# A minibinder on the helical face of a saccharopine dehydrogenase related protein

The surface our binder covers is mostly helical, with acidic side chains set among aromatic and other nonpolar ones. It belongs to a saccharopine dehydrogenase related protein from Limosilactobacillus, and a 94-residue minibinder meets it with its second and third helices.

Target sequence: MEGPFAIVNQHQDQLTAALKARMAPAPVAVYPQFAHELPDHAVLCWLAPLQAPVDELVMGLVQLVDAGKAPTKIVMLAAAGICDDVDQAGLKQLYGDDYTDLVFAHQYAVKMVDELEIPYTVIRVPQITAQEGAAVLTAENQPLASLTVSQDQMVTTLTTAMTTDQLINQSVGLSNEVN

Starting binder: MRFDFDRYDYDRFDFDEFDDYVDYFIDRGYLRDPRRFRRRYRRIRDFFRELRREYGGDSENRRSLARLFVRVFLDLLREYFRDERRFRRFVRYR

Predicted structure:
Amino acid sequence: MEGPFAIVNQHQDQLTAALKARMAPAPVAVYPQFAHELPDHAVLCWLAPLQAPVDELVMGLVQLVDAGKAPTKIVMLAAAGICDDVDQAGLKQLYGDDYTDLVFAHQYAVKMVDELEIPYTVIRVPQITAQEGAAVLTAENQPLASLTVSQDQMVTTLTTAMTTDQLINQSVGLSNEVN
Amino acid sequence: MRFDFDRYDYDRFDFDEFDDYVDYFIDRGYLRDPRRFRRRYRRIRDFFRELRREYGGDSENRRSLARLFVRVFLDLLREYFRDERRFRRFVRYR
Repeated sequence: MEGPFAIVNQHQDQLTAALKARMAPAPVAVYPQFAHELPDHAVLCWLAPLQAPVDELVMGLVQLVDAGKAPTKIVMLAAAGICDDVDQAGLKQLYGDDYTDLVFAHQYAVKMVDELEIPYTVIRVPQITAQEGAAVLTAENQPLASLTVSQDQMVTTLTTAMTTDQLINQSVGLSNEVN
Repeated sequence: MRFDFDRYDYDRFDFDEFDDYVDYFIDRGYLRDPRRFRRRYRRIRDFFRELRREYGGDSENRRSLARLFVRVFLDLLREYFRDERRFRRFVRYR
């Protein structure tokens, strides 16, 4: 895919910087929110912390599309657990006892992205670590390999989703291999 | 008519109550673009009905889904309300 490339960075500064560096020399514009300044027909990556109020934040994207500023592709970072890929013990480990609010908010946000009828990729991740390691992609309704994911593998997968036609209209889990 | 989000009893949540709110606001002309609002509302409601059917056997899930639905509904309503001051009179503490 050829740009323009844009990142909506909602408090994922480290990941945003790493992704922008990986995509060089292709220019990547970074925005703190969904806004009219976004280029038309962008390949748009939405990065937020898993604990963010994504049910509220996704409304900015919906409003952009309604106003005629539709991206050509949406790449969204989302929480592991929204596709029956993490059991109850894992959800409590990742998100605490109140994990249901987070999981349902992400399910809603992903549903809203899907309903835009724009090509998209959802990358579902568990706990992000700086520890290096190989990661594996898993389908919907398949258990994650583990409850951690290396930041480097996230950047690789996000770059692939933004720059190629791979992973179109898919929700994939990304987690570190065990052993 | 007023909706007190801080005092809402999520154990008594009922989608029909919100259907009635939608009809009321549309009939009174409070909303811009009421056809689009109703279409978006119905899609949201149907999605939450499906989630409640799938996960609603657990009371904690039912309360969580109701909280999220109400929050999503109020955000949608605010987006379409013609008059922000009138919206604030409907939604206490918003």

All structures and binding outcomes here are computed predictions, not measurements. Each step mutates the template, the best design so far, and is compared with it.

## Helix 3 and the face around the target's Tyr108

Problem: Only variants with better predicted binding go forward. Does S64I with E79S qualify?

Solution: It doesn't; predicted binding falls sharply. The binder's Ser64 hydrogen-bonds to the target's Thr100 and Asp101, including the Asp101 backbone, whereas isoleucine can only rest against them. Binder position 79 touches the target's Gln63 either way. The lost bonds may be the cost, though the two mutations cannot be separated.

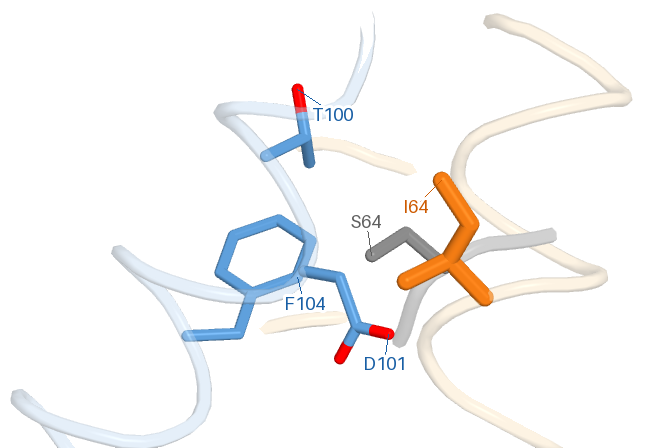
S64I beside the target's Thr100, Asp101 and Phe104, with the old side chain gray, the new one orange and target residues blue. Only one of the repeated predictions is pictured each time, with dashes for its possible hydrogen bonds; the text goes by what most predictions agree on, which may be fewer bonds.

Problem: What does F47I with V72A do to target engagement?

Solution: It is predicted to strengthen it, and this variant becomes the template. Like the phenylalanine, the binder's Ile47 meets the target's Tyr108 and Lys111, but it trades Gln107 for Met112 and Glu115. Ala72 only grazes that tyrosine. The binder's Glu50 gains a salt bridge to the target's Lys111, while Ser64 loses some hydrogen bonds. Smaller side chains may let the helices settle differently.

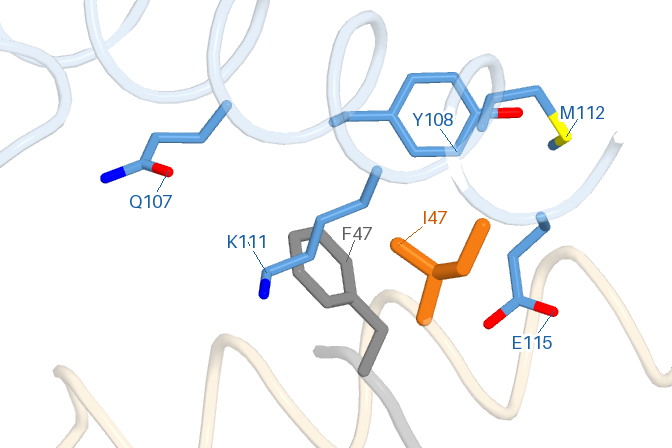
F47I with the target's Gln107, Tyr108, Lys111, Met112 and Glu115.

Problem: Would I44L strengthen the grip?

Solution: No, the modelled grip weakens. The binder's Ile44 only brushes the target's Met59, Tyr108 and Met112, while leucine sits against Tyr108. The contacts do not explain the loss.

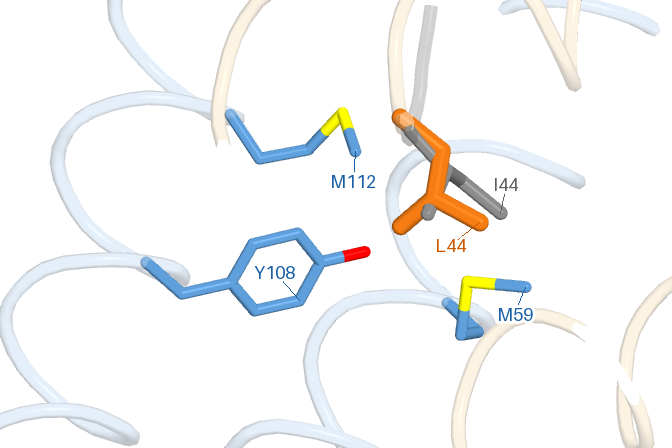
I44L near the target's Met59, Tyr108 and Met112.

## The acidic patch beside the target's Phe104

Problem: Would E54S with L68R disrupt binding?

Solution: Yes, severely, in the prediction. Binder position 54 has no steady contact either way. At 68, leucine lies on the target's Phe104; arginine leaves that ring and pairs with Asp55. The binder's Arg67 and Arg71 lose their salt bridges to the target's Asp101 and Asp55, so the new charge seems to displace existing pairs.

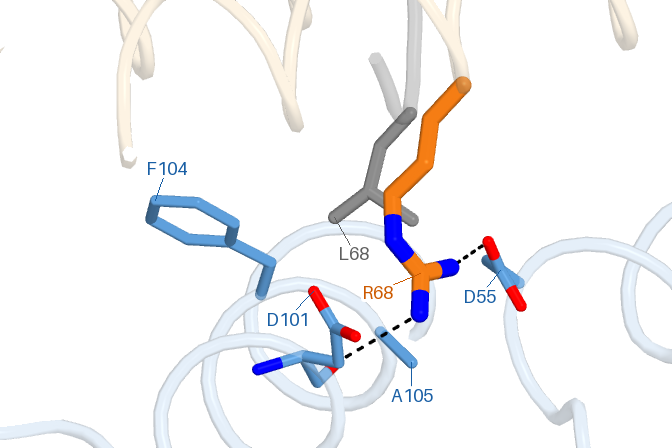
L68R among the target's Asp55, Asp101, Phe104 and Ala105.

Problem: Judge R40N with L68E: does binding drop?

Solution: Yes, predicted binding drops steeply, and no reliable pose emerges. The binder's Arg40 lightly touches the target's Met59, Gln63 and Asp66 in the template. Glutamate at 68 would replace a nonpolar contact with a negative charge near target aspartates, a plausible problem, though either mutation could be responsible.

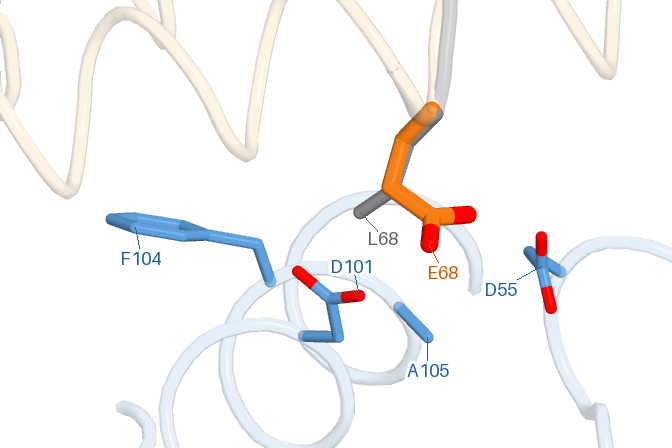
L68E, laid onto the template's pose, near the target's Asp55, Asp101 and Phe104.

Problem: Does F48Q with R71N qualify as an improvement?

Solution: No, computed binding is far weaker. The binder's Phe48 lies against the target's Tyr108, and its Arg71 pairs with Asp55. Neither replacement holds a steady contact, so an aromatic contact and a charge pair disappear together.

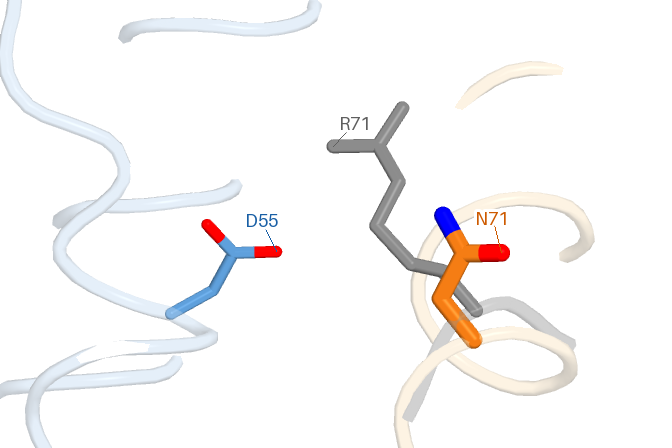
R71N beside the target's Asp55.

## Helix 2 along the target's Lys111 and Met112

Problem: How does I47W change engagement?

Solution: Expect much weaker engagement. Tryptophan touches the same target residues as the original phenylalanine, giving up Met112 and Glu115. The binder's Glu50 loses the target's Lys111, and its Leu51 loses Gln107. Despite gains elsewhere, the ring appears too bulky for the fit isoleucine allows.

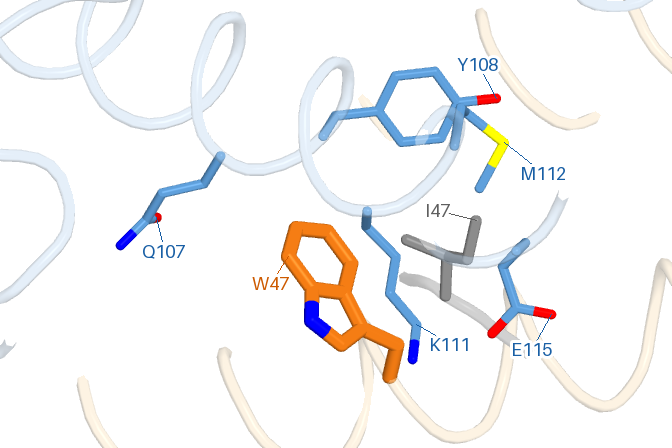
I47W with the target's Gln107, Tyr108, Lys111, Met112 and Glu115.

Problem: Would L51E tighten the binder's hold?

Solution: No, the predicted hold is far weaker, and the binder cannot be placed with confidence. Its Leu51 nestles against the target's Gln107, Tyr108 and Lys111. Glutamate might pair with that lysine, but the site probably needs leucine's nonpolar bulk.

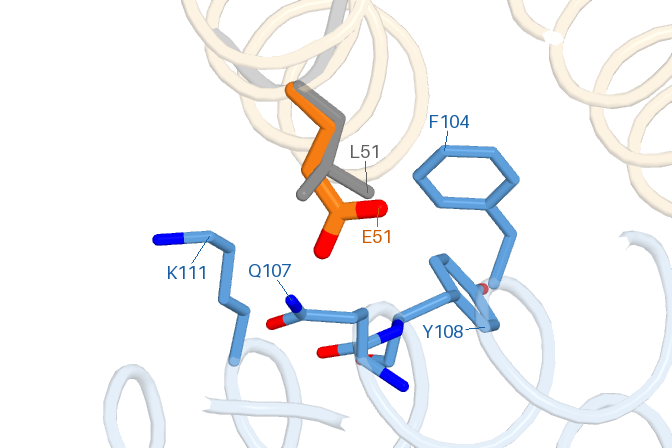
L51E, laid onto the template's pose, by the target's Gln107, Tyr108 and Lys111.

Problem: Would R43Q disrupt binding?

Solution: No, it enhances predicted binding and gives us a new template. The binder's Arg43 leans on the target's Met112, whereas glutamine just skims Glu115. The benefit may be indirect: the binder's Arg36, Arg40 and Ile44 now reach the target's Asp66, Val62 and Tyr108, respectively.

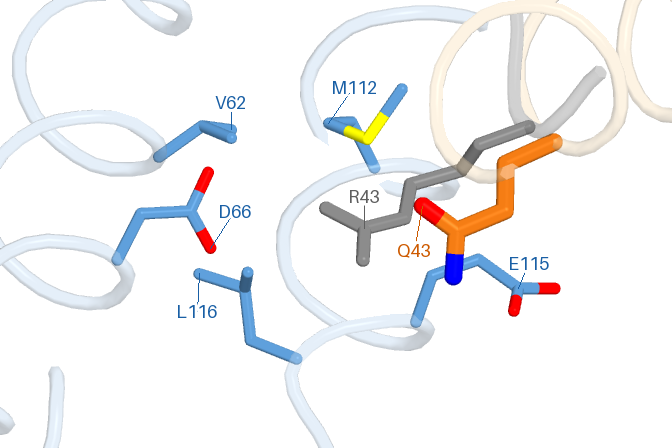
R43Q near the target's Met112, Glu115 and Leu116.

## The flanks and the middle of the interface

Problem: Judge S64I with E79S on this template: does binding drop?

Solution: No, predicted binding climbs, and both mutations carry forward. The binder's Ser64 here hydrogen-bonds only to the target's Asp101, so there may be less to lose than in the first step. Ile64 covers the target's Thr100, Asp101 and Phe104, while Ser79 gives up glutamate's hydrogen bond to Gln63. The binder's Leu76 gains the target's Met59, its Asp75 no longer crowds the like-charged Glu56, and its Arg71 moves from Asp55 to Glu56. The same mutations can fare differently in a new background.

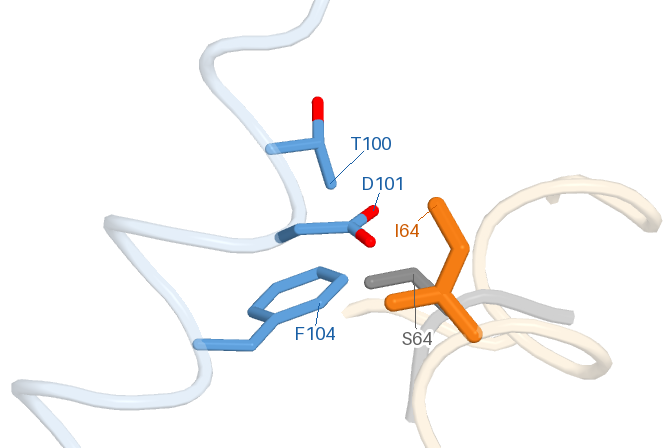
S64I against the target's Thr100, Asp101 and Phe104.

Problem: Does R36K with R40M earn a place?

Solution: It doesn't; predicted binding falls heavily, with no dependable pose. In the template, the binder's Arg36 hydrogen-bonds to the backbone of the target's Asp66, and its Arg40 forms a salt bridge with that aspartate while touching Val62. Lysine offers different bonding geometry and methionine no charge, so this anchor is probably lost.

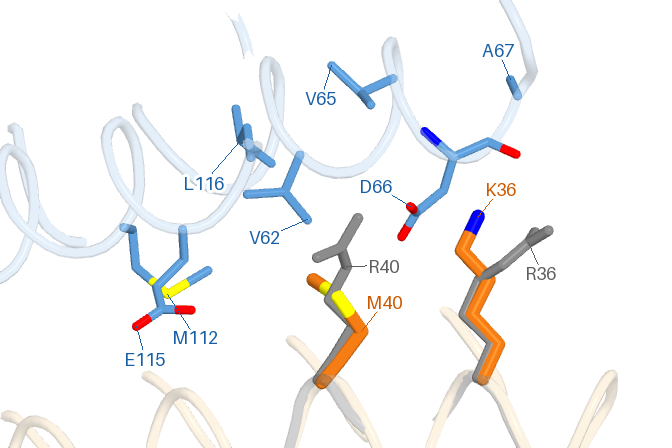
R40M and R36K, laid onto the template's pose, near the target's Val62, Val65 and Asp66.

Problem: What follows from I47Y?

Solution: Weaker predicted engagement. Tyrosine at binder position 47 swaps the target's Met112 for Gln107, and the salt bridge from the binder's Glu50 to the target's Lys111 disappears. Tryptophan does likewise, suggesting that rings fit poorly here.

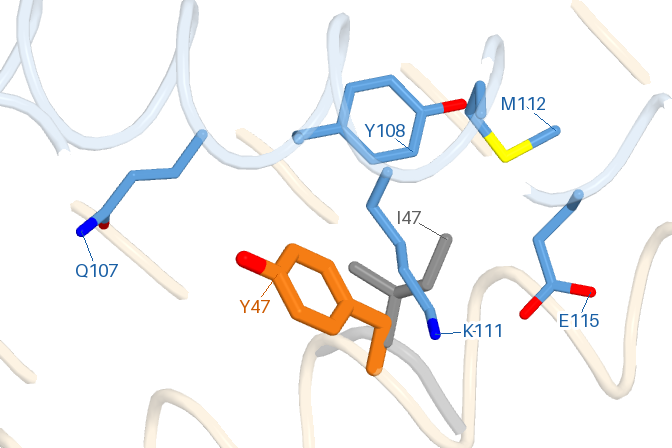
I47Y with the target's Gln107, Tyr108, Lys111 and Met112.

Problem: Would R71M strengthen the grip?

Solution: No, the computed grip is far weaker and the pose uncertain. The binder's Arg71 now only rests on the target's Glu56, yet methionine cannot stand in for it. Positive charge beside this acidic patch seems to matter even without a salt bridge.

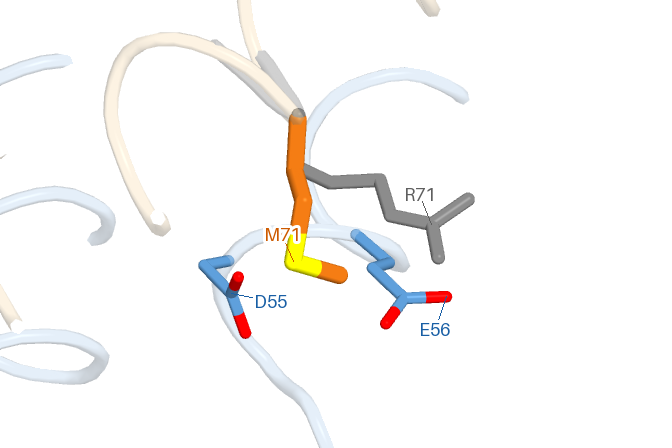
R71M, laid onto the template's pose, beside the target's Asp55 and Glu56.

Problem: Would R40A disrupt binding?

Solution: Yes, the prediction is much worse and offers no trustworthy pose. Alanine is too short to reach the target's Val62 and has no charge for Asp66. This mutation comes alone, so it shows that the binder's Arg40 matters in its own right.

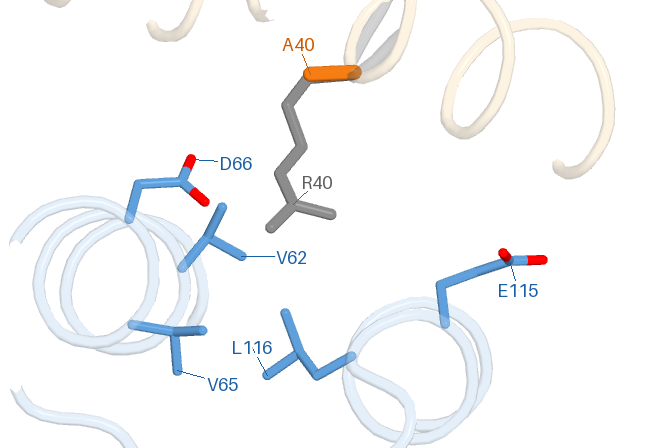
R40A, laid onto the template's pose, near the target's Val62 and Asp66.

Problem: Judge R36H with I44F: does binding drop?

Solution: Yes, modelled binding drops greatly. The binder's His36 loses arginine's hold on the target's Asp66, while Phe44 meets Tyr108 as isoleucine does. The binder's Arg71 regains the target's Asp55, but its Asp75 again approaches Glu56. The lost Asp66 contact is a likely contributor, though the larger ring may share the blame.

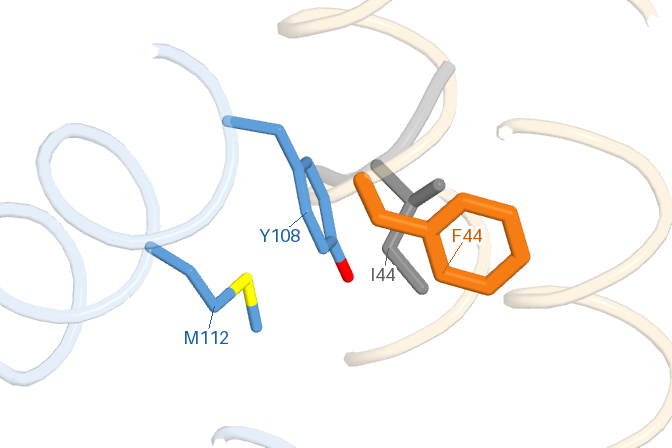
I44F beside the target's Tyr108 and Met112.

Problem: Does L51V qualify to go forward?

Solution: It doesn't; predicted binding is far poorer, with no convincing pose. Valine is nonpolar but shorter than the binder's Leu51, and probably fails to reach the target's Gln107 and Lys111. Together with L51E, this suggests that both length and chemistry count.

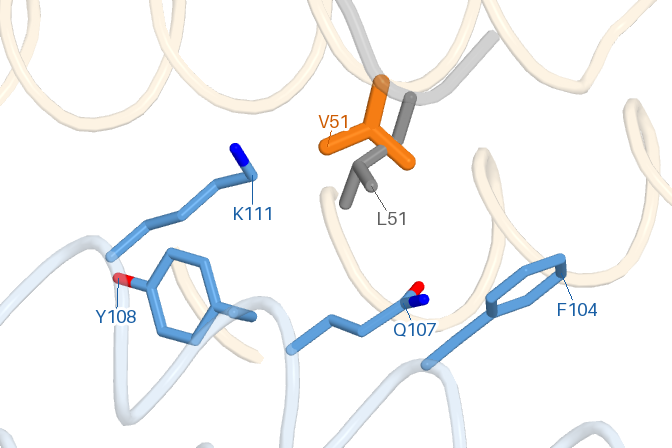
L51V near the target's Gln107, Tyr108 and Lys111.

## The whole interface

The best design carries R43Q, F47I, S64I, V72A and E79S. It is predicted to bind far better than the start, with a confidently modelled interface.

Final binder: MRFDFDRYDYDRFDFDEFDDYVDYFIDRGYLRDPRRFRRRYRQIRDIFRELRREYGGDSENRRILARLFVRAFLDLLRSYFRDERRFRRFVRYR

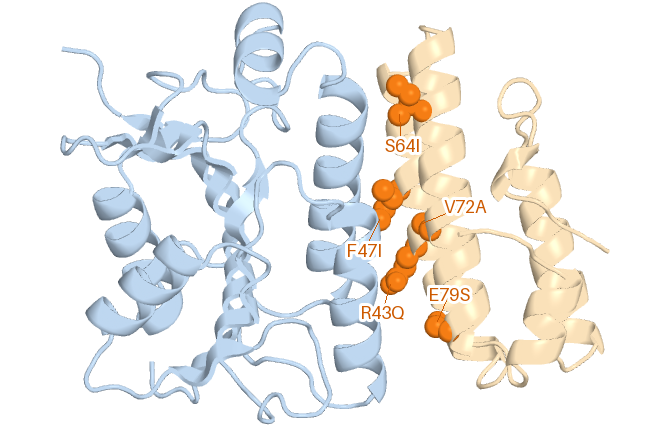
The final complex, with the target pale blue, the binder pale orange and side chains that differ from the start as orange spheres.

The predictions favor a nonpolar core over the target's Phe104 and Tyr108. The binder's Tyr55, Ile64, Leu65 and Leu68 cover the first ring, and its Ile44, Ile47, Phe48 and Ala72 meet the second. Shape matters: isoleucine is preferred to leucine at 44 and to tyrosine or tryptophan at 47, and leucine to valine or glutamate at 51.

Around that core they favor complementary charge: binder arginines at 36 and 40 for the target's Asp66, at 67 for Asp101 and at 71 near Glu56, with the binder's Glu50 facing the target's Lys111. Position 43 does better with glutamine than arginine. The changes to avoid are rings at 47, a shorter or charged residue at 51, loss of Arg40 or Arg71 and, on evidence from paired mutations only, replacing Arg36 or Phe48 or putting a charge at 68.